Designing a minibinder against a bacterial Archease domain-containing protein

Target sequence: MKFQYFPHTADIRMKVEGSSFMEIMVAGILGMANILKEDICNSEDSFEIKSNIVLKATDQTCLLIDFLSEVLSHSYLEKSIYCKVNFIKLTATDIIADIYGKKTIGFDEEIKAVTYHEAEVVKTNGNTWETFIIFDI

Starting binder sequence: MNIRERILEDSGGHKYRLILKRAPDSPEFFLRLYHDGKPLMVFLVDEDRVDASLENLKRFLKRRHKIVLSPSFIEQIKRIIIEFR

The predicted pose of the binder on its target:
């Protein structure tokens, strides 16, 4: 499981990779959290904030983007950053999950949009799952 | 948590679907945007700075999808945001 950033004018283009669809979902959460506040998920702090997410989408790409967008929405609502996820259900089209995070005083960077453009969840010949995700800041 | 959905048509008869979801008393929320059933983006609305949020929407749509919305269409979106308050 990993994420990486690619420089782009006026936005952040993030690549997520993993050995499963679940791993790229987790990588997406961690990469997004790191944009909001650098290294916040590397701390030893407890995660006192919990939220539940229930989503359906037409395909894995939409499900990933919808999931990240919903987690982002909870971050703004709860003034929090989420670092951990427990999937109760995860299929190609459905999520039931608990997300865990902690309160924060502001964000290092605001994310003003998450776009479906250039996102495509694929499984490569080496059984690596990957996609790009673009955040507008 | 309040949820509102609206459908708008452009001059060509193409449909934009807007899904707004906000907590009570929060000035910030995300708006999900679809065009003819295709998801385009989820973008941040700050209702204390609606005009700035809509300028961001215009820029992101042009940059990502080469979509330029008319001023009258943007005004309709603005009214939907204000009514959601």
């Amino acid at each position: 499981m990993k994420f990486q950033y690619f420089p782009h004018t006026a936005d952040i283009r993030m690549k997520v990779e993993g050995s499963s669809f679940m791993e790229i979902m987790v990588a997406g959460i961690l990469g997004m959290a790191n944009i909001l506040k650098e290294d916040i998920c590397n701390s030893e702090d407890s995660f006192e904030i919990k939220s539940n997410i229930v989503l359906k989408a037409t395909d894995q790409t939409c499900l990933l983007i919808d999931f990240l967008s919903e987690v982002l929405s909870h971050s703004y609502l709860e003034k929090s950053i989420y670092c951990k996820v427990n999937f109760i259900k995860l299929t190609a089209t459905d999520i039931i999950a608990d997300i865990y995070g902690k309160k924060t005083i502001g964000f290092d960077e605001e994310i003003k949009a998450v776009t479906y453009h250039e996102a495509e969840v694929v499984k490569t010949n080496g059984n690596t799952w990957e996609t790009f995700i673009i955040f507008d800041i | 948590m309040n949820i509102r959905e609206r459908i708008l048509e452009d001059s060509g008869g193409h449909k934009y679907r807007l899904i707004l979801k906000r907590a009570p008393d929060s000035p910030e929320f995300f708006l999900r945007l679809y065009h003819d059933g295709k998801p385009l983006m989820v973008f941040l609305v700050d209702e204390d700075r609606v005009d700035a949020s809509l300028e961001n929407l215009k820029r992101f749509l042009k940059r990502r999808h080469k979509i330029v919305l008319s001023p009258s269409f943007i005004e309709q979106i603005k009214r939907i945001i204000i009514e959601f308050r």

All structures and effects on binding described here are computer predictions, not measurements.

Step 1. In the starting design, our first baseline, binder Met41 lies in strand 4 and rests against target Thr115. What does the mutation Met41Tyr do?

Prediction: The effect is strongly negative, and the baseline stays. The model no longer places the binder on the target with confidence, so no new contacts can be described. One possibility is that a broad, rigid ring cannot fit where the slender methionine does.

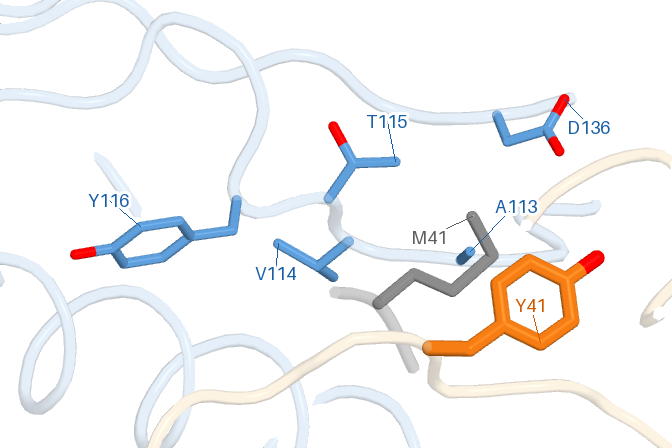
Met41Tyr with target Ala113, Val114, Thr115, Tyr116 and Asp136, showing the old side chain in gray, the new one in orange and target residues in blue. Each close-up shows one of several predicted models, with close polar atoms joined by dashes; only those that persist from model to model count as bonds in the text.

Step 2. Binder Lys21, in strand 2, forms a salt bridge with Glu70 on a target helix. How does Lys21Ala fare?

Prediction: The effect on binding is negative, so the mutation is dropped. Alanine makes no lasting contact with the target. It has neither the reach nor the positive charge to pair with the glutamate, and losing that pair probably accounts for the decline.

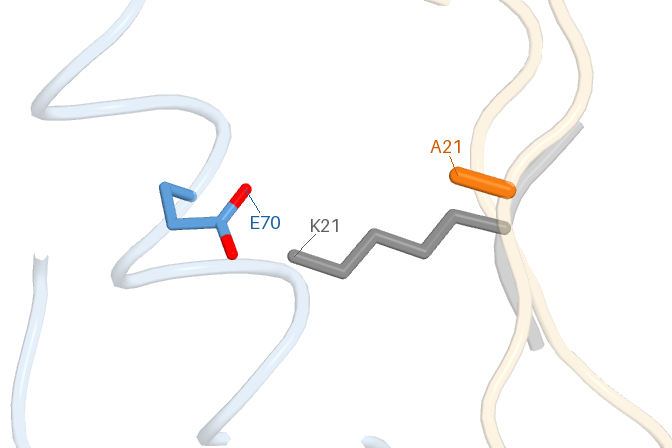
Lys21Ala beside target Glu70.

Step 3. What if the same binder lysine, the partner of target Glu70, becomes a large polar aromatic through Lys21Tyr?

Prediction: A negative effect results, and Lys21 stays. Tyrosine only grazes Glu70. Elsewhere, binder Phe30 loses contact with target Tyr76, and binder Glu28 no longer lies near target Glu110. Since a small and a large uncharged residue both fall short, the positive charge seems to be what matters at position 21.

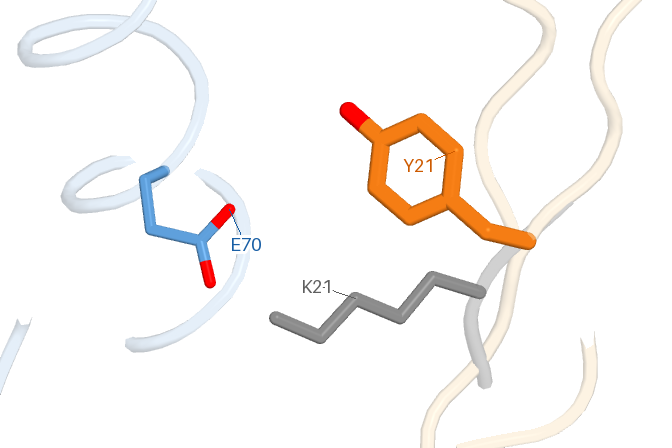
Lys21Tyr beside target Glu70.

Step 4. Arg64, in binder helix 1, lies against target Asp11, Thr115 and His117. It forms salt bridges with target Asp11 and Asp136, and its backbone hydrogen-bonds to His117. What follows from Arg64His?

Prediction: The effect is positive, and this design becomes the baseline. Histidine gives up both salt bridges but keeps the packing and the backbone hydrogen bond. It also packs against Asp136 and hydrogen-bonds to it. A compact polar ring may fit this spot more snugly than a long, flexible arginine, even with two acidic residues nearby.

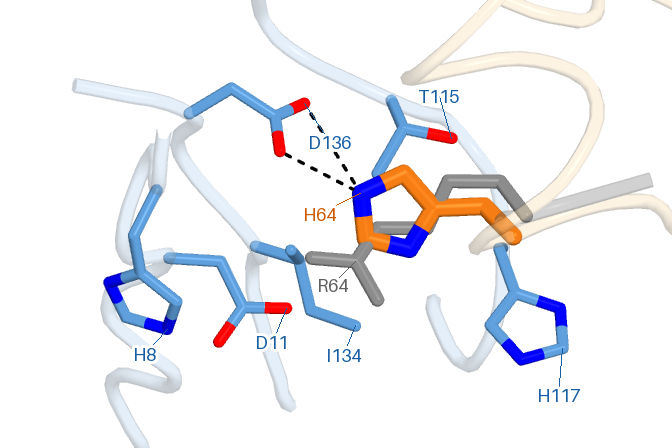
Arg64His among target His8, Asp11, Thr115, His117, Ile134 and Asp136.

Step 5. In the current baseline, binder Arg32 in strand 3 makes a salt bridge with target Asp66. Does Arg32Lys change anything?

Prediction: It has a positive effect and joins Arg64His in the baseline. Lysine keeps the salt bridge while also packing against target Tyr116 and hydrogen-bonding to it. Arginine made such a hydrogen bond in the starting design but lacks it after step 4. The slimmer lysine tip may serve both partners more easily.

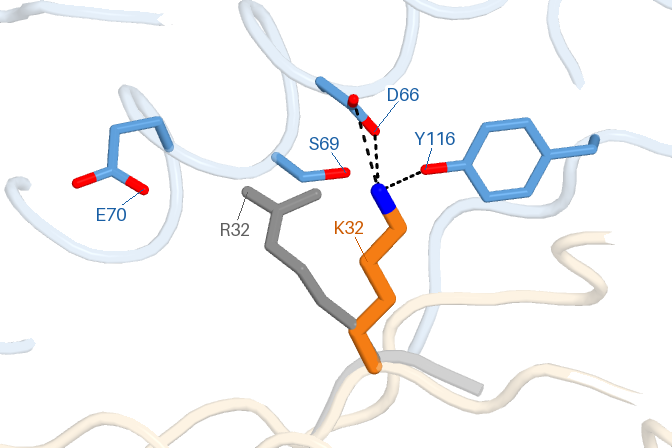
Arg32Lys with target Asp66, Ser69, Glu70 and Tyr116.

Step 6. Binder Glu28, in strand 3, touches target Tyr76 and sits close to the like charge of target Glu110. What is the result of Glu28Tyr?

Prediction: The effect comes out negative, and the baseline keeps Glu28. Tyrosine still touches Tyr76 and removes the like-charge pairing, but it finds no new partner, and binder Phe43 loses contact with target Ala113. These changes do not clearly explain the result. Removing an apparent repulsion is no guarantee of a better design.

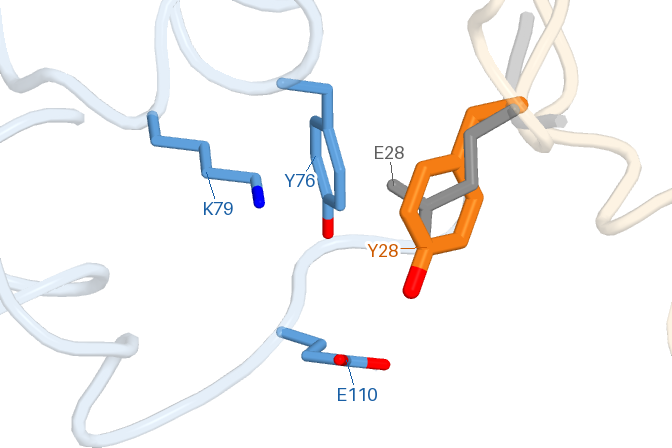
Glu28Tyr with target Tyr76, Lys79 and Glu110.

Step 7. His65, in binder helix 1, hydrogen-bonds to target Thr115 and leans on target His117. How does the design respond to His65Tyr?

Prediction: Here the effect is positive, so Tyr65 is carried forward with Lys32 and His64. Tyrosine keeps the packing on His117 and hydrogen-bonds to that residue's backbone in place of the bond to Thr115. The backbone of binder Leu40 also loses a hydrogen bond to Thr115. The longer aromatic side chain may grip the target loop around His117 well enough to outweigh both losses.

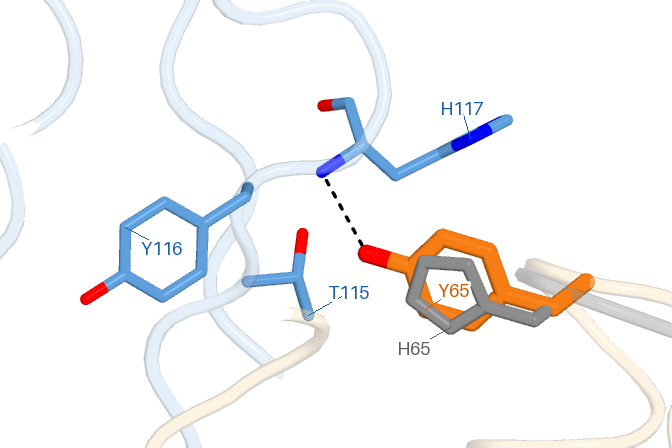
His65Tyr with target Thr115, Tyr116 and His117.

Step 8. Binder Leu61 belongs to helix 1 and has no persistent contact with the target. What happens with Leu61Val?

Prediction: The effect is neutral, and the baseline is unchanged. Valine makes no regular target contact either, which probably explains the tolerance. Binder Glu28 loses its contacts with target Tyr76 and Glu110, and binder Phe43 its contact with target Ala113, at no evident net cost.

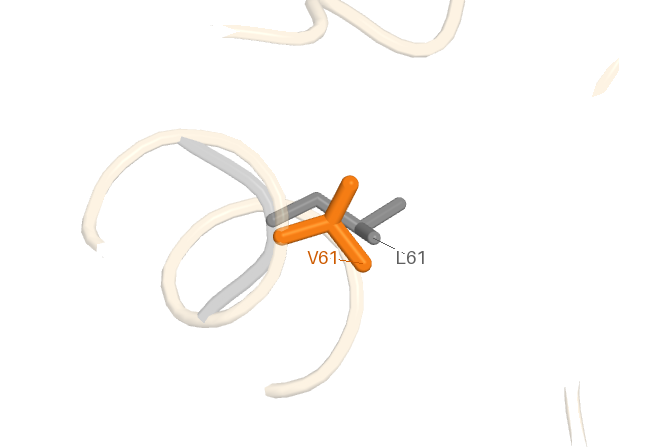
Leu61Val, with no target residue near enough to be drawn.

Step 9. Binder Lys38 sits in strand 4 without a regular partner on the target. What does Lys38Arg bring?

Prediction: There is no appreciable effect, so Lys38 remains. Arginine also finds no steady partner. With the charge preserved and no interface contact at stake, the two residues appear interchangeable here.

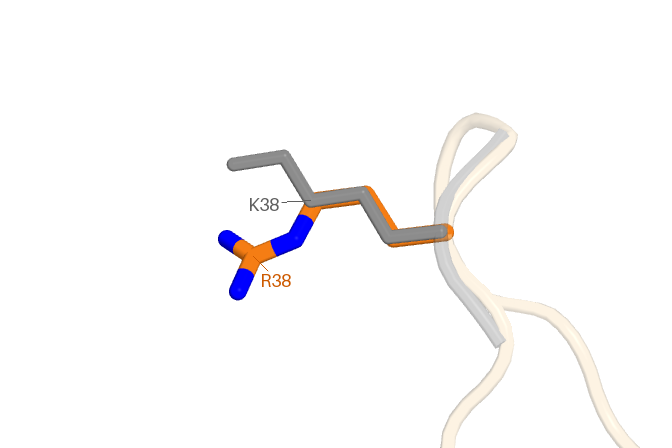
Lys38Arg, with no target residue within drawing range.

Step 10. Binder Met41 still rests on target Thr115. How does Met41Ile, which supplies a branched aliphatic side chain, compare?

Prediction: Its effect is neutral, and methionine is retained. Isoleucine touches target Ala113 as well as Thr115, and binder Tyr65 gains a hydrogen bond to the backbone of target Tyr116, yet these additions bring no clear benefit. Together with step 1, this suggests that the site accepts a medium-sized aliphatic residue much more readily than a tyrosine ring.

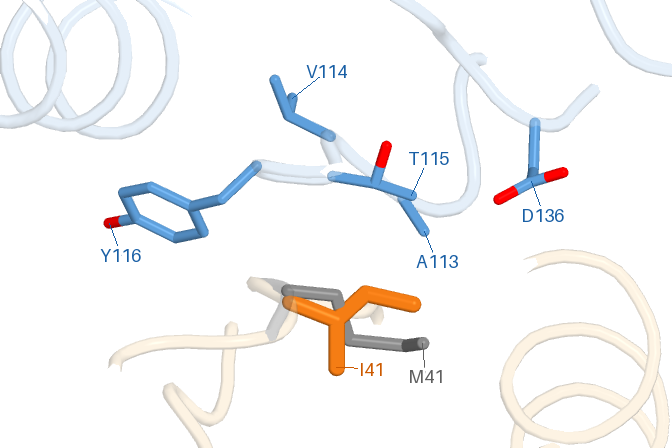
Met41Ile with target Ala113, Val114, Thr115, Tyr116 and Asp136.

Step 11. Binder Phe30, in strand 3, packs against Leu72, Ser73 and Tyr76 on a target helix. What does adding a hydroxyl through Phe30Tyr do?

Prediction: A strongly negative effect rules this mutation out. Of the three partners, tyrosine keeps only Ser73, and binder Glu28 also loses its proximity to target Glu110. The hydroxyl probably has neither room nor a good hydrogen-bonding partner in this largely nonpolar patch, and so displaces the ring from Leu72 and Tyr76.

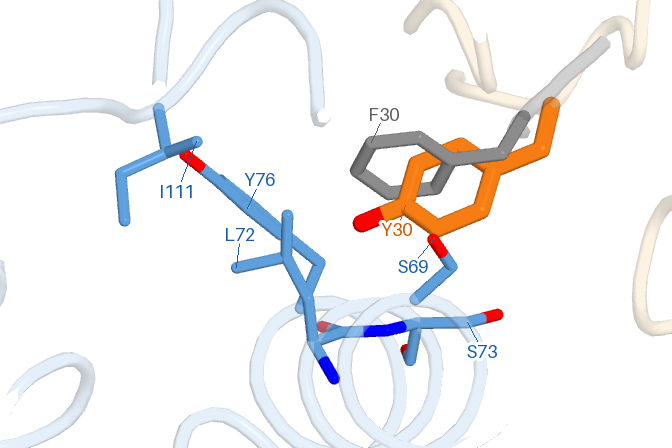
Phe30Tyr with target Ser69, Leu72, Ser73, Tyr76 and Ile111.

Step 12. Leu44, in binder strand 4, packs against target Tyr76 and Lys112 and shares a backbone hydrogen bond with Lys112. What comes of Leu44Phe?

Prediction: The effect is negative, and Leu44 stays. Phenylalanine keeps those contacts and also reaches target Ser69, Leu72 and Ser73, while binder Val42 picks up target Tyr116. However, binder Phe30 trades Leu72 and Tyr76 for target Glu70, and binder Ala23 loses target Leu77. The new ring appears to compete for the patch that Phe30 occupies, gaining contacts at its neighbor's expense.

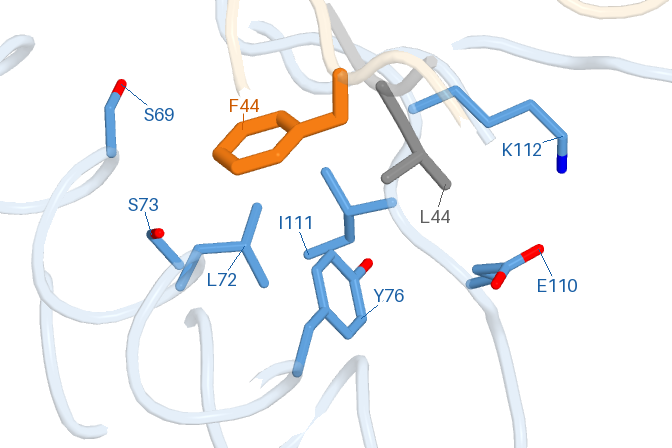
Leu44Phe with target Ser69, Leu72, Ser73, Tyr76, Glu110, Ile111 and Lys112.

Step 13. Ala23 lies in a binder loop and touches target Leu77. What is the effect of Ala23Pro?

Prediction: It is neutral, so the baseline keeps alanine. Proline maintains the contact with Leu77, while binder Arg63 loses a hydrogen bond to the backbone of target Thr9. The loop seems able to accommodate the constrained ring, and either small nonpolar residue can meet the leucine.

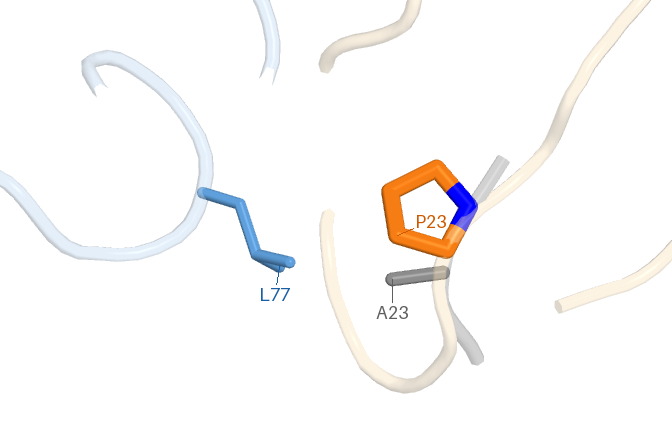
Ala23Pro beside target Leu77.

Step 14. Binder Leu40, in strand 4, meets target Tyr116 through a hydrogen bond between their backbones. How does Leu40Ala turn out?

Prediction: The effect is negligible, and the mutation is not adopted. Alanine preserves the backbone bond, although binder Lys32 stops packing against Tyr116. Position 40 contributes through its main chain, which is likely why shortening the side chain matters so little.

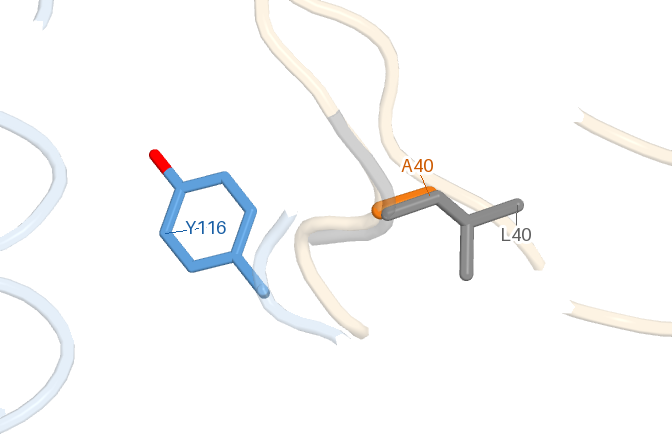
Leu40Ala beside target Tyr116.

Step 15. Arg59, in binder helix 1, hydrogen-bonds to Thr9 in a target loop. What happens when Arg59Gly removes the side chain?

Prediction: The change has a neutral effect, leaving the baseline as it is. Glycine has no stable contact with the target, so the hydrogen bond appears dispensable. A bond from a flexible surface side chain often contributes little, because water can replace it.

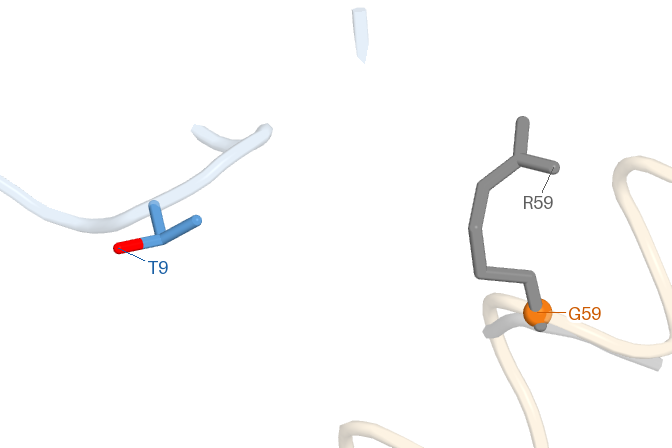
Arg59Gly beside target Thr9.

Step 16. Binder Lys32 forms a salt bridge with target Asp66, and both packs against and hydrogen-bonds to target Tyr116. What does Lys32Gly do?

Prediction: The effect proves negative, and lysine is kept. Glycine loses all of these contacts, and a new hydrogen bond from binder Arg63 to target Thr9 does not make up for them. With step 5, this suggests that position 32 benefits from a positive side chain that reaches both partners. Glycine may also loosen the strand.

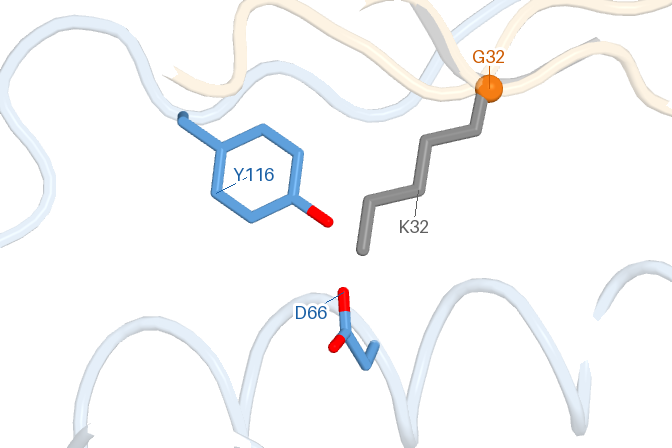
Lys32Gly with target Asp66 and Tyr116.

The best design overall carries Arg32Lys, Arg64His and His65Tyr. Their combined predicted effect is strongly positive relative to the start, and the interface is modelled with confidence.

Final binder sequence: MNIRERILEDSGGHKYRLILKRAPDSPEFFLKLYHDGKPLMVFLVDEDRVDASLENLKRFLKRHYKIVLSPSFIEQIKRIIIEFR

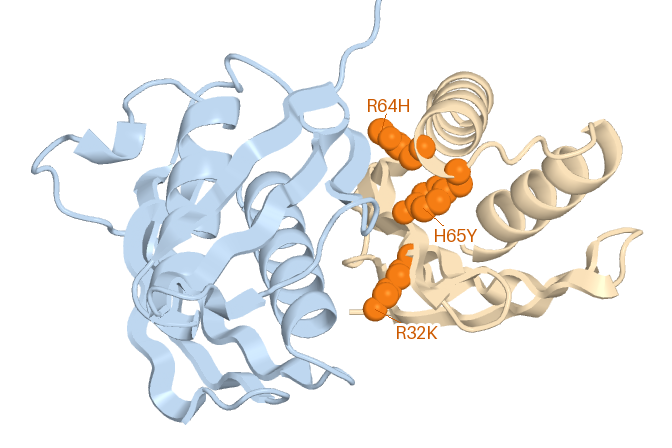
The final complex, with the target in pale blue, the binder in pale orange and the side chains that differ from the start as orange spheres.

What does this target want from a binder? The predictions favor a strand that pairs with the target's backbone, here through binder Leu40, Val42 and Leu44 opposite target Tyr116, Val114 and Lys112. Along that strand, binder position 41 accepts methionine or isoleucine against target Thr115, and position 44 prefers leucine to phenylalanine.

Against the target's helical surface, the predictions favor phenylalanine at binder position 30, covering target Leu72, Ser73 and Tyr76. They also favor lysines at binder positions 21 and 32, the first facing target Glu70 and the second reaching target Asp66 and Tyr116. From the binder's helix, histidine at 64 suits target Asp11, His117 and Asp136, while tyrosine at 65 suits target His117. Binder Phe60 and Arg63 also contact target Asp136, but their importance is untested.

The changes to avoid, on these predictions, are above all tyrosine at binder position 30 or 41, followed by loss of the positive side chain at 21 or 32, phenylalanine at 44 and tyrosine at 28. Binder positions 23, 38, 40, 59 and 61 each tolerate the one substitution tried, with no predicted gain.